A helical minibinder against a Bacillus DUF3846 protein

The target was a DUF3846 domain-containing protein from Bacillus, possibly a single domain of it. Its site spanned several strands, a short helical stretch and nearby loops, mixing exposed hydrophobic side chains with charged ones.

Target sequence: MKKAILVNHQNNRIIELPSTLQERQKLVGADFLNVLRLSNNIDIWYDDEGANKQLDYLSEITEPNGDKHVLFGNYFVTSVNDEGETIGLSEEQIKYFSTFGYRVWKKHK

The starting binder, 85 residues long: QNPKTLQEIVMALIQMRDKGKTIEQIKTFFKEVEQEFKKQIKEAKASEDAGDEYSKRQLEKLENILETASDYFEAFIEEYEEEQQ

Computed backbone of the complex, before any changes:
């Protein structure tokens, strides 16, 4: 099973990475995906247009090295090999991602 | 020098919080961001009234960014004020 982590504002879940681009786009509700490449061969896939869609929340994430990133809406996490191919996460990578800082920003009512 | 996108605005707020900026410094920053966006909206509105289709798209973009940024800022500042009590 190619493992990925699907993240929303309430939780994250280990899922099987869908094989098609269209299925992956549906995970986050995106017409176009973009990738954020981080340390330890971690790729974060997010809605390329998310910042323009007035989404209900955003995520502030912090890598263990202190680097911070802003992600609008849901996103999913995969691994990447040395050839740039998307692959499933290892147990070590899942544990590594669990050490990230998380802060969810919600719009004011 | 002012941030131009929602992501840049939010990242600036994060950086100021992490540097320990005061509530007043952060509010002043966001006021300046609002003033710049409102200026650009006024300029885009004038060009759109003259029939410029590019300015119509720019107006919609600027209004969406400002509205969304304002909503996130209100939540951010409320939380930051609570943390300082």
């Amino acid at each position: 099973m190619k493992k990925a982590i699907l993240v929303n504002h309430q939780n994250n879940r280990i899922i099987e990475l869908p094989s098609t681009l269209q299925e992956r786009q549906k995970l986050v509700g995106a017409d176009f995906l973009n990738v954020l490449r981080l340390s330890n061969n971690i790729d974060i896939w997010y809605d390329d247009e998310g910042a323009n869609k007035q989404l209900d929340y955003l995520s502030e994430i912090t890598e263990p090295n202190g680097d911070k990133h802003v992600l609008f809406g849901n996103y999913f996490v995969t691994s990447v090999n040395d050839e740039g191919e998307t692959i499933g996460l290892s147990e070590e990578q899942i544990k590594y991602f669990s050490t990230f800082g998380y802060r969810v920003w919600k719009k004011h009512k | 020098q002012n941030p131009k996108t929602l992501q840049e605005i939010v990242m600036a707020l994060i950086q100021m919080r992490d540097k320990g900026k005061t509530i007043e410094q952060i509010k002043t920053f966001f006021k300046e961001v609002e003033q710049e966006f409102k200026k650009q909206i006024k300029e885009a509105k004038a060009s759109e009234d003259a029939g410029d289709e590019y300015s119509k798209r720019q107006l919609e973009k600027l209004e969406n960014i400002l509205e969304t940024a304002s909503d996130y800022f209100e939540a951010f500042i409320e939380e930051y004020e609570e943390e300082q009590q």

All structures were modelled, and each effect came from comparing predicted interfaces, with nothing measured. The binder met the target through helices 1 and 3. Each variant was built on the best design so far, the incumbent, and compared with it.

The first variant put glutamine in place of Ile14 and aspartate in place of Arg17, and was predicted to bind far worse. It had no reliable placement. In helix 1, Ile14 had rested against target Glu60, Lys68 and Trp105, while Arg17 paired with that glutamate. Lost hydrophobic contact and charge repulsion were both plausible causes.

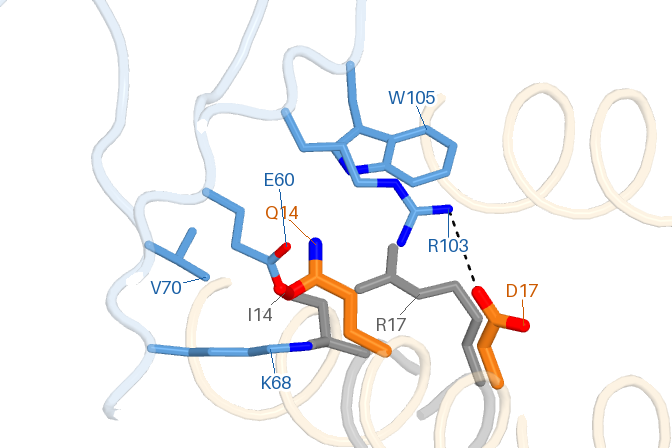
Gln14 and Asp17 near target Glu60, Lys68 and Trp105, with old side chains gray, new ones orange and target residues blue. Only one of the repeated predictions is pictured each time, with dashes for its possible hydrogen bonds; the description keeps to bonds found in a majority of the models.

With aspartate in place of Glu67 and asparagine in place of Tyr72, both in helix 3, predicted binding was far worse. Asp67 kept the hydrogen bond to target Gln54. Tyr72 had hydrogen-bonded to the target backbone and lain against its Tyr57, Leu58 and Trp105 to Lys107; asparagine only grazed this surface, suggesting that the large ring mattered.

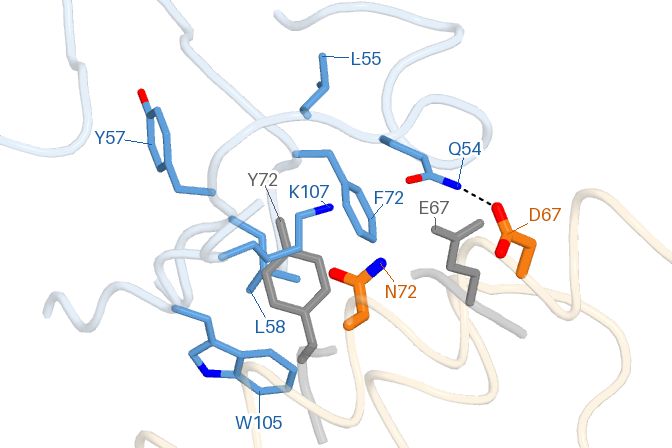
Asn72 and Asp67 with target Gln54, Leu58, Trp105 and Lys107.

Leucine in place of Ile14, with aspartate in place of Glu67, was also predicted to bind far worse. No dependable complex emerged. Leucine branches differently from isoleucine and may have fitted poorly by target Lys68 and Trp105, but the shortened acid could have contributed.

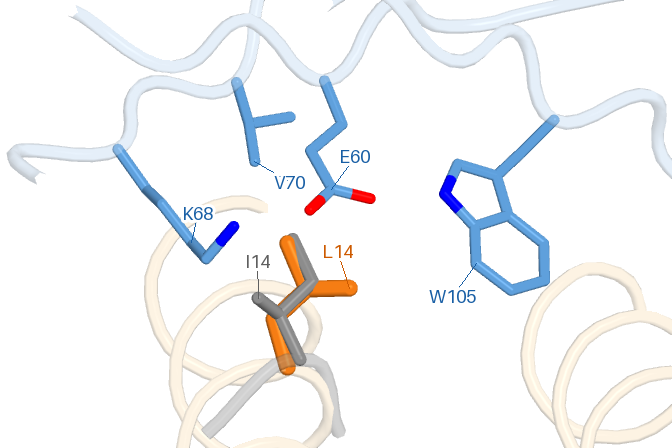
Leucine at binder position 14 with target Glu60, Lys68 and Trp105.

Valine in place of Ile14 and methionine in place of Phe76 gave a variant predicted to bind far worse. Its position was uncertain. Both original side chains had touched target Trp105, so a smaller residue and a lost ring may have weakened the same patch.

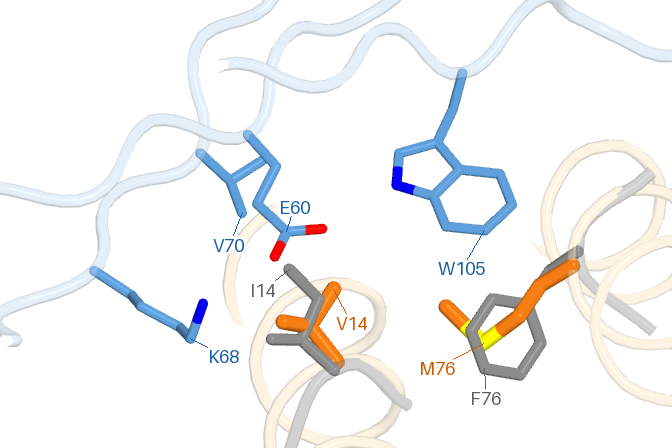
Val14 and Met76 with target Glu60, Lys68, Val70 and Trp105.

Next came isoleucine in place of Glu67 and arginine in place of Ala75, predicted to bind far worse. The binder could not be placed reliably. Isoleucine could not reproduce the hydrogen bond to target Gln54, and arginine brought bulk and positive charge where alanine had met target His108, between lysines.

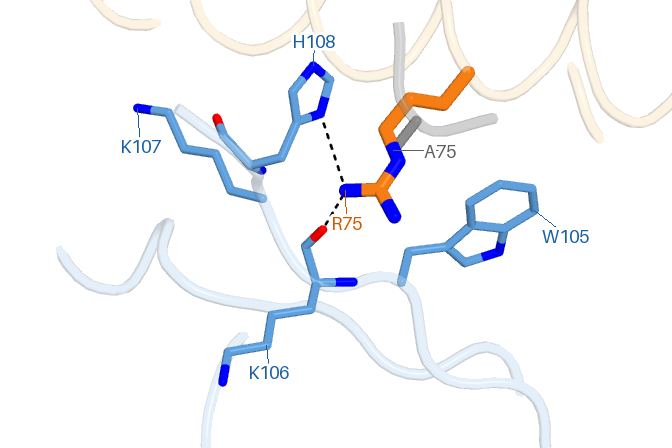
Arginine at binder position 75 with target Trp105, Lys107 and His108.

Aspartate in place of Ala75, with alanine in place of Glu83, was predicted to bind about as well as the incumbent. Asp75 hydrogen-bonded to target Trp105 and His108, but position 83 lost its salt bridge to target Arg103. The tryptophan exchanged its helix 1 contacts for binder Thr68 and Asp71. Gains and losses may have cancelled.

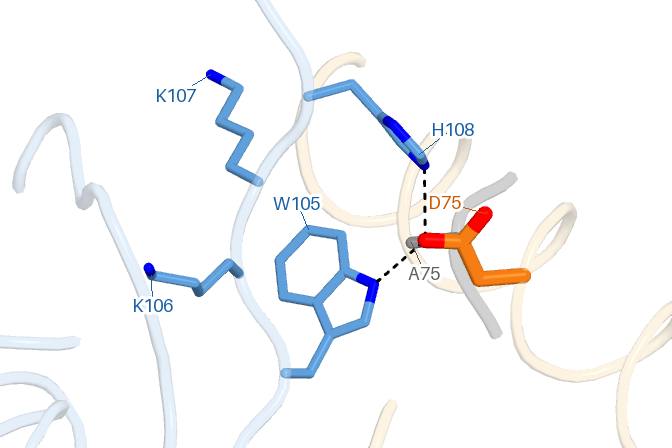
Aspartate at binder position 75 with target Trp105 and His108.

Methionine in place of Ile14 and aspartate in place of Glu83 left the binder predicted to bind far worse. No trustworthy arrangement was found. Since removing the acid at 83 had been tolerated, suspicion fell on flexible methionine as a poor substitute for the compact isoleucine.

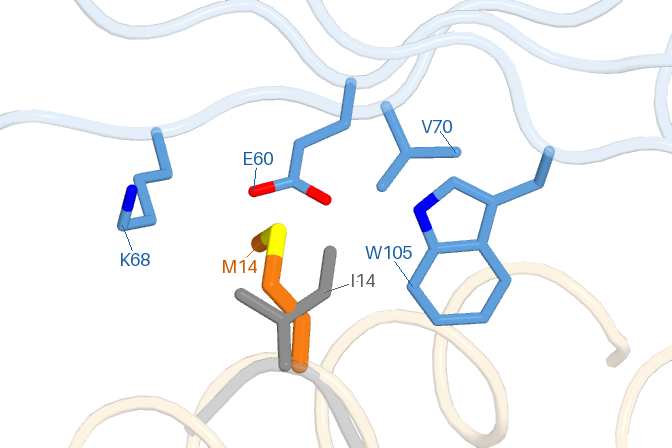
Methionine at binder position 14 with target Glu60, Lys68 and Trp105.

Leucine in place of Asn64 and tryptophan in place of Glu83 left predicted binding essentially unchanged. In helix 3, position 64 traded a hydrogen bond with target Gln54 for contact with target Leu55. Trp83 found no lasting partner, again suggesting that this salt bridge was dispensable.

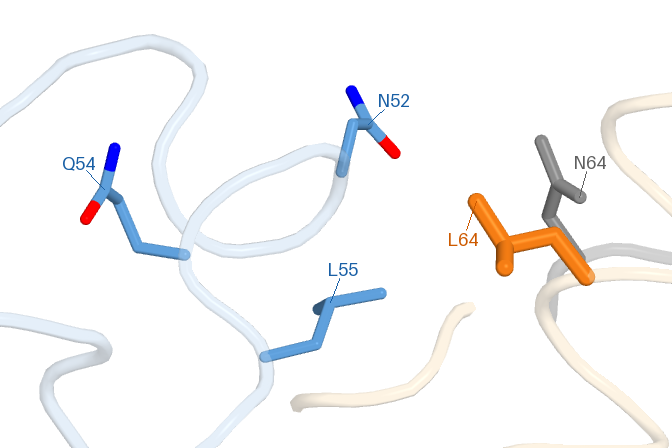
Leucine at binder position 64 with target Asn52, Gln54 and Leu55.

A variant with asparagine in place of Leu13 and leucine in place of Asp71 was predicted to bind worse. Position 13 let go of target Trp105. Leu71 touched target Lys107 and His108, but the backbone hydrogen bond to the histidine disappeared. Either loss could have counted.

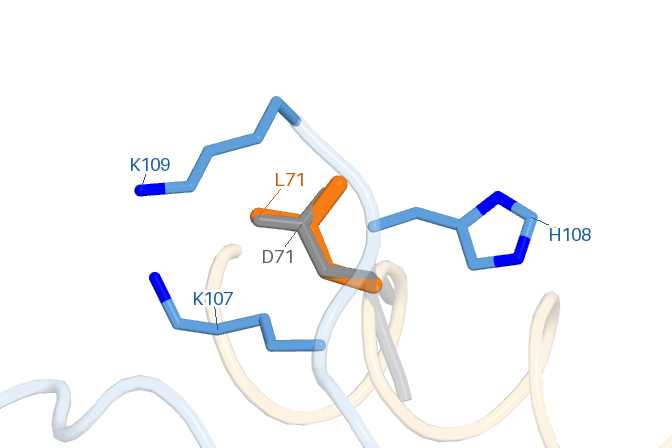
Leucine at binder position 71 with target Lys107, His108 and Lys109.

Serine in place of the binder's Glu60 and phenylalanine in place of Asn64 were predicted to bind better, and this variant became the incumbent. Position 60 had no steady contact before or after. Phe64 gave up the hydrogen bond to target Gln54 and spread across target Asn52, Lys53 and Gln54, while Tyr72 lost its bond to the backbone of target Leu55. The ring's broad face probably helped, though the edits were never separated.

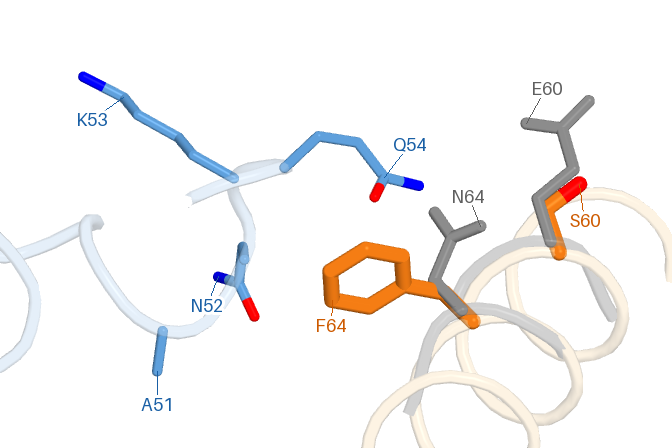
Phe64 and Ser60 with target Asn52, Lys53 and Gln54.

On that background, leucine in place of Met11 and glutamate in place of Asp71 were predicted to bind far worse. Position 11, in helix 1, moved from target His69 to Lys68 and Val70, and Leu13 left target Trp105. Glu71 kept its backbone bond and added a salt bridge to target Lys107, so the contacts hardly explained the size of the drop.

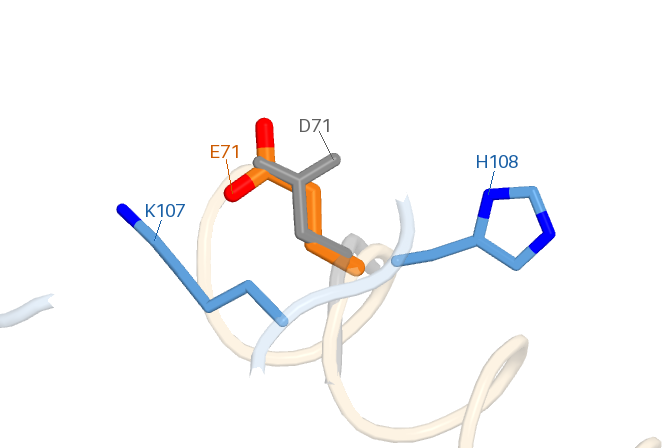
Glutamate at binder position 71 with target Lys107 and His108.

With isoleucine in place of Leu6 and arginine in place of Lys61, the prediction was again far worse binding. Ile6 still touched target Phe72, and position 61 remained unengaged. Gln7 gained a bond to the backbone of target Val70, but Leu13 lost target Trp105 and Asp71 its backbone bond to target His108, perhaps reflecting a subtly altered fit.

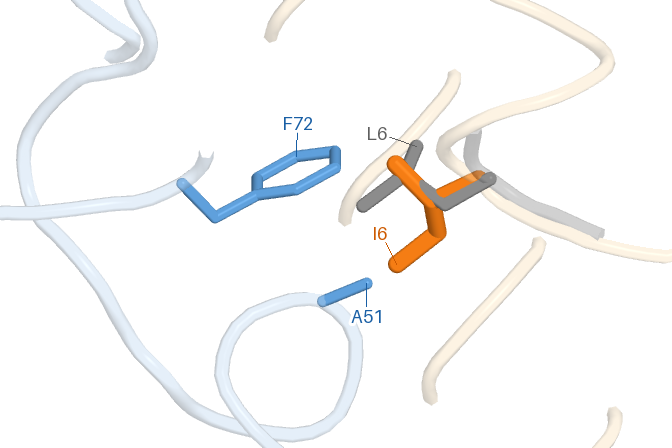
Isoleucine at binder position 6 with target Ala51 and Phe72.

Phenylalanine in place of Met11, with tyrosine in place of Phe76, was predicted to bind far worse. The complex was poorly defined. A rigid ring may not have fitted where methionine met target His69, or the added hydroxyl may have been unwelcome beside target Trp105.

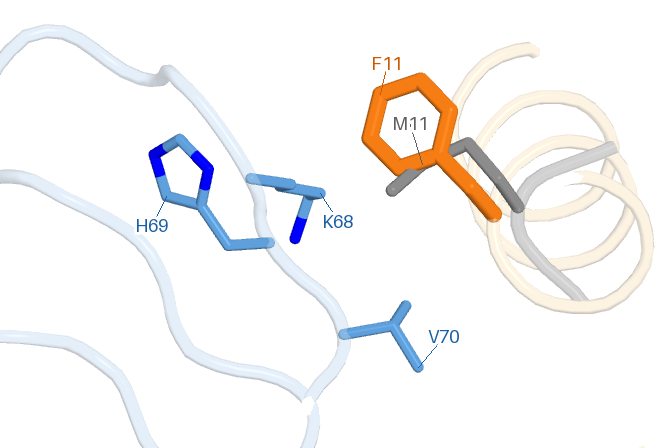
Phenylalanine at binder position 11 with target Lys68, His69 and Val70.

Alanine in place of both Leu6 and Asp18 gave far worse predicted binding. No convincing placement remained. The edits removed side chains at opposite ends of the helix 1 interface, one against target Phe72 and the other salt-bridged to target Lys68.

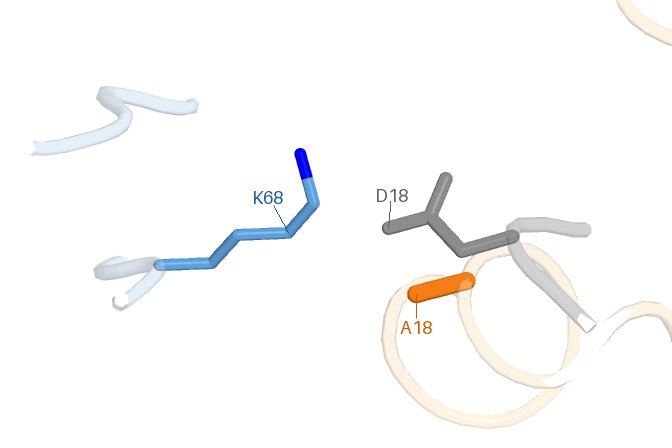
Alanine at binder position 18 with target Lys68.

Tryptophan in place of Leu6 and threonine in place of Asp71 were likewise predicted to bind far worse. The docking was unreliable. Tryptophan may have crowded target Phe72, while threonine, a weaker helix former, may have disturbed the segment facing target Lys107 and His108.

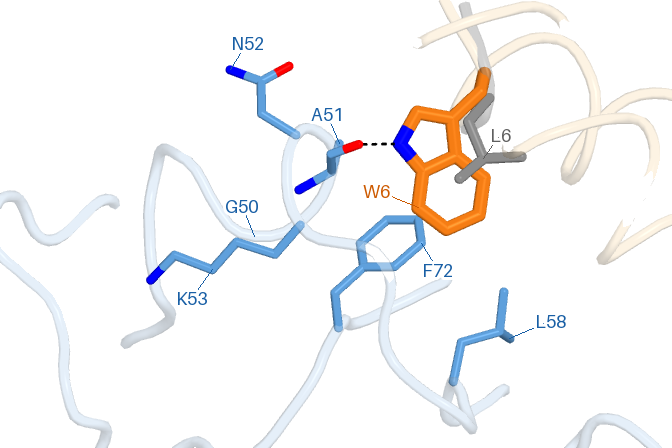
Tryptophan at binder position 6 with target Ala51, Leu58 and Phe72.

A variant with glutamine in place of Lys61 and aspartate in place of Ala75 was predicted to bind better, and took over as incumbent. Position 61, previously unengaged, now touched target Asn52 and hydrogen-bonded to Gln54, while Asp75 bonded to target Trp105 and His108. The binder shifted: Val10, Leu13 and Ile14 left the tryptophan, Phe64 and Glu67 reached target Lys107, and Gln7 bonded to the backbone of target Val70. Asp75 had made the same bonds earlier without a net gain, so its benefit may have depended on the accompanying edits.

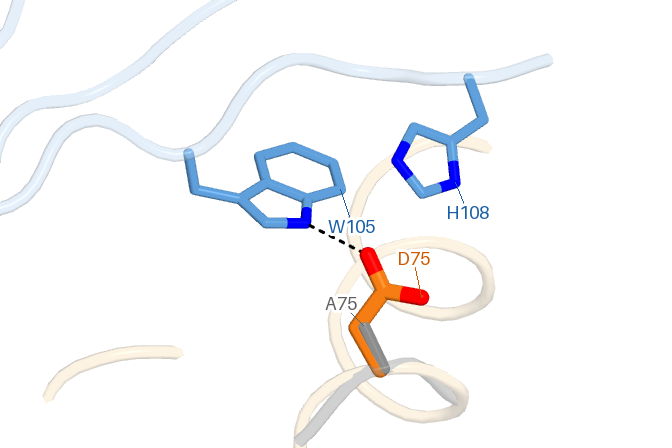
Aspartate at binder position 75 with target Trp105 and His108, the old binder laid onto the new pose.

From there, alanine in place of Ile14 and leucine in place of Phe37 were predicted to bind worse. Ala14 lost target Glu60 and only brushed Lys68, and Val10 came away from target Leu58. Position 37, in helix 2, had no steady target contact either way, so any effect there was presumably indirect.

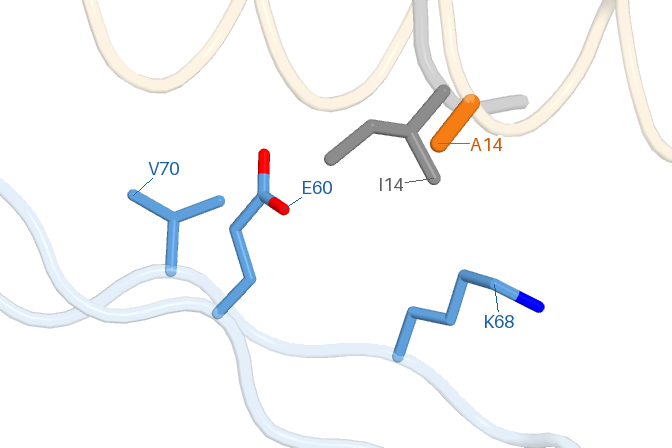
Alanine at binder position 14 with target Glu60, Lys68 and Val70.

Tyrosine in place of Gln61 and arginine in place of Glu74 made predicted binding far worse. Tyr61 lost the hydrogen bond to target Gln54 and scarcely reached Asn52. The charge reversal at 74 removed a salt bridge to target Lys109, and Phe64 lost target Lys107. Both edits thus gave up polar pairings.

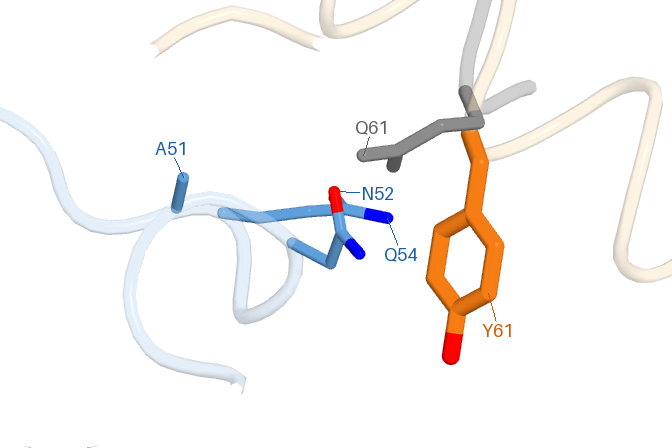
Tyrosine at binder position 61 with target Asn52 and Gln54.

Alanine in place of Ile14, now with isoleucine in place of Leu59, was predicted to bind far worse. Ala14 again only brushed target Lys68, Val10 lost target Leu58, and Asp18 no longer lay against the lysine. Position 59 stayed clear of the target, but a beta-branched residue there may have unsettled helix 3.

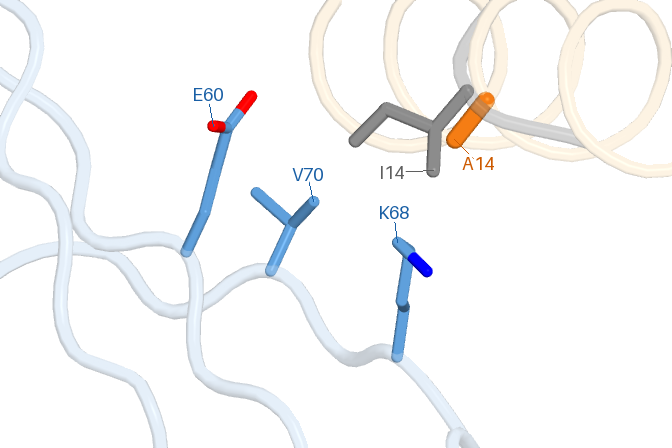
Alanine at binder position 14 with target Glu60, Lys68 and Val70.

The best design overall carried Ser60, Gln61, Phe64 and Asp75. It had a confidently modelled interface and was predicted to bind far better than the start.

Its sequence: QNPKTLQEIVMALIQMRDKGKTIEQIKTFFKEVEQEFKKQIKEAKASEDAGDEYSKRQLSQLEFILETASDYFEDFIEEYEEEQQ

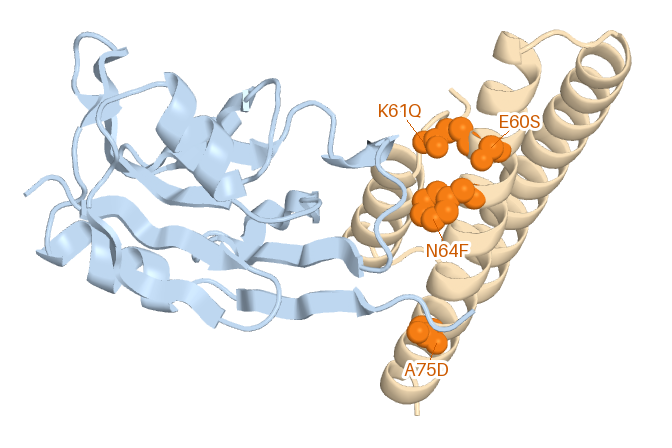
The final complex, with the target pale blue, the binder pale orange and side chains that differ from the start as orange spheres.

Because edits always came in pairs, single-position preferences remained inferences. On helix 1, the predictions favored aliphatic side chains of the original shapes: Leu6 against target Phe72, Val10 against target Leu58 and Val70, Met11 along target Lys68 to Val70, and Ile14 by target Glu60 and Lys68, with Asp18 pairing with that lysine. Every variant altering position 6, 11 or 14 fared worse, even with conservative replacements.

On helix 3, they favored a neutral amide at 61 for target Gln54, an aromatic ring at 64, and tyrosine at 72, which finally lay against target Leu58 and Trp105 and hydrogen-bonded to target Glu60. Acids suited the target's basic end: binder Glu67 by Lys107, Asp71 by the backbone of His108 and Lys109, Glu74 by Lys109, Asp75 by Trp105 and His108, and Glu79 by Arg103. The acid at 83 appeared optional. The predictions argued against reshaping the helix 1 face, shrinking Tyr72, replacing Asp71 or putting positive charge at 74 or 75.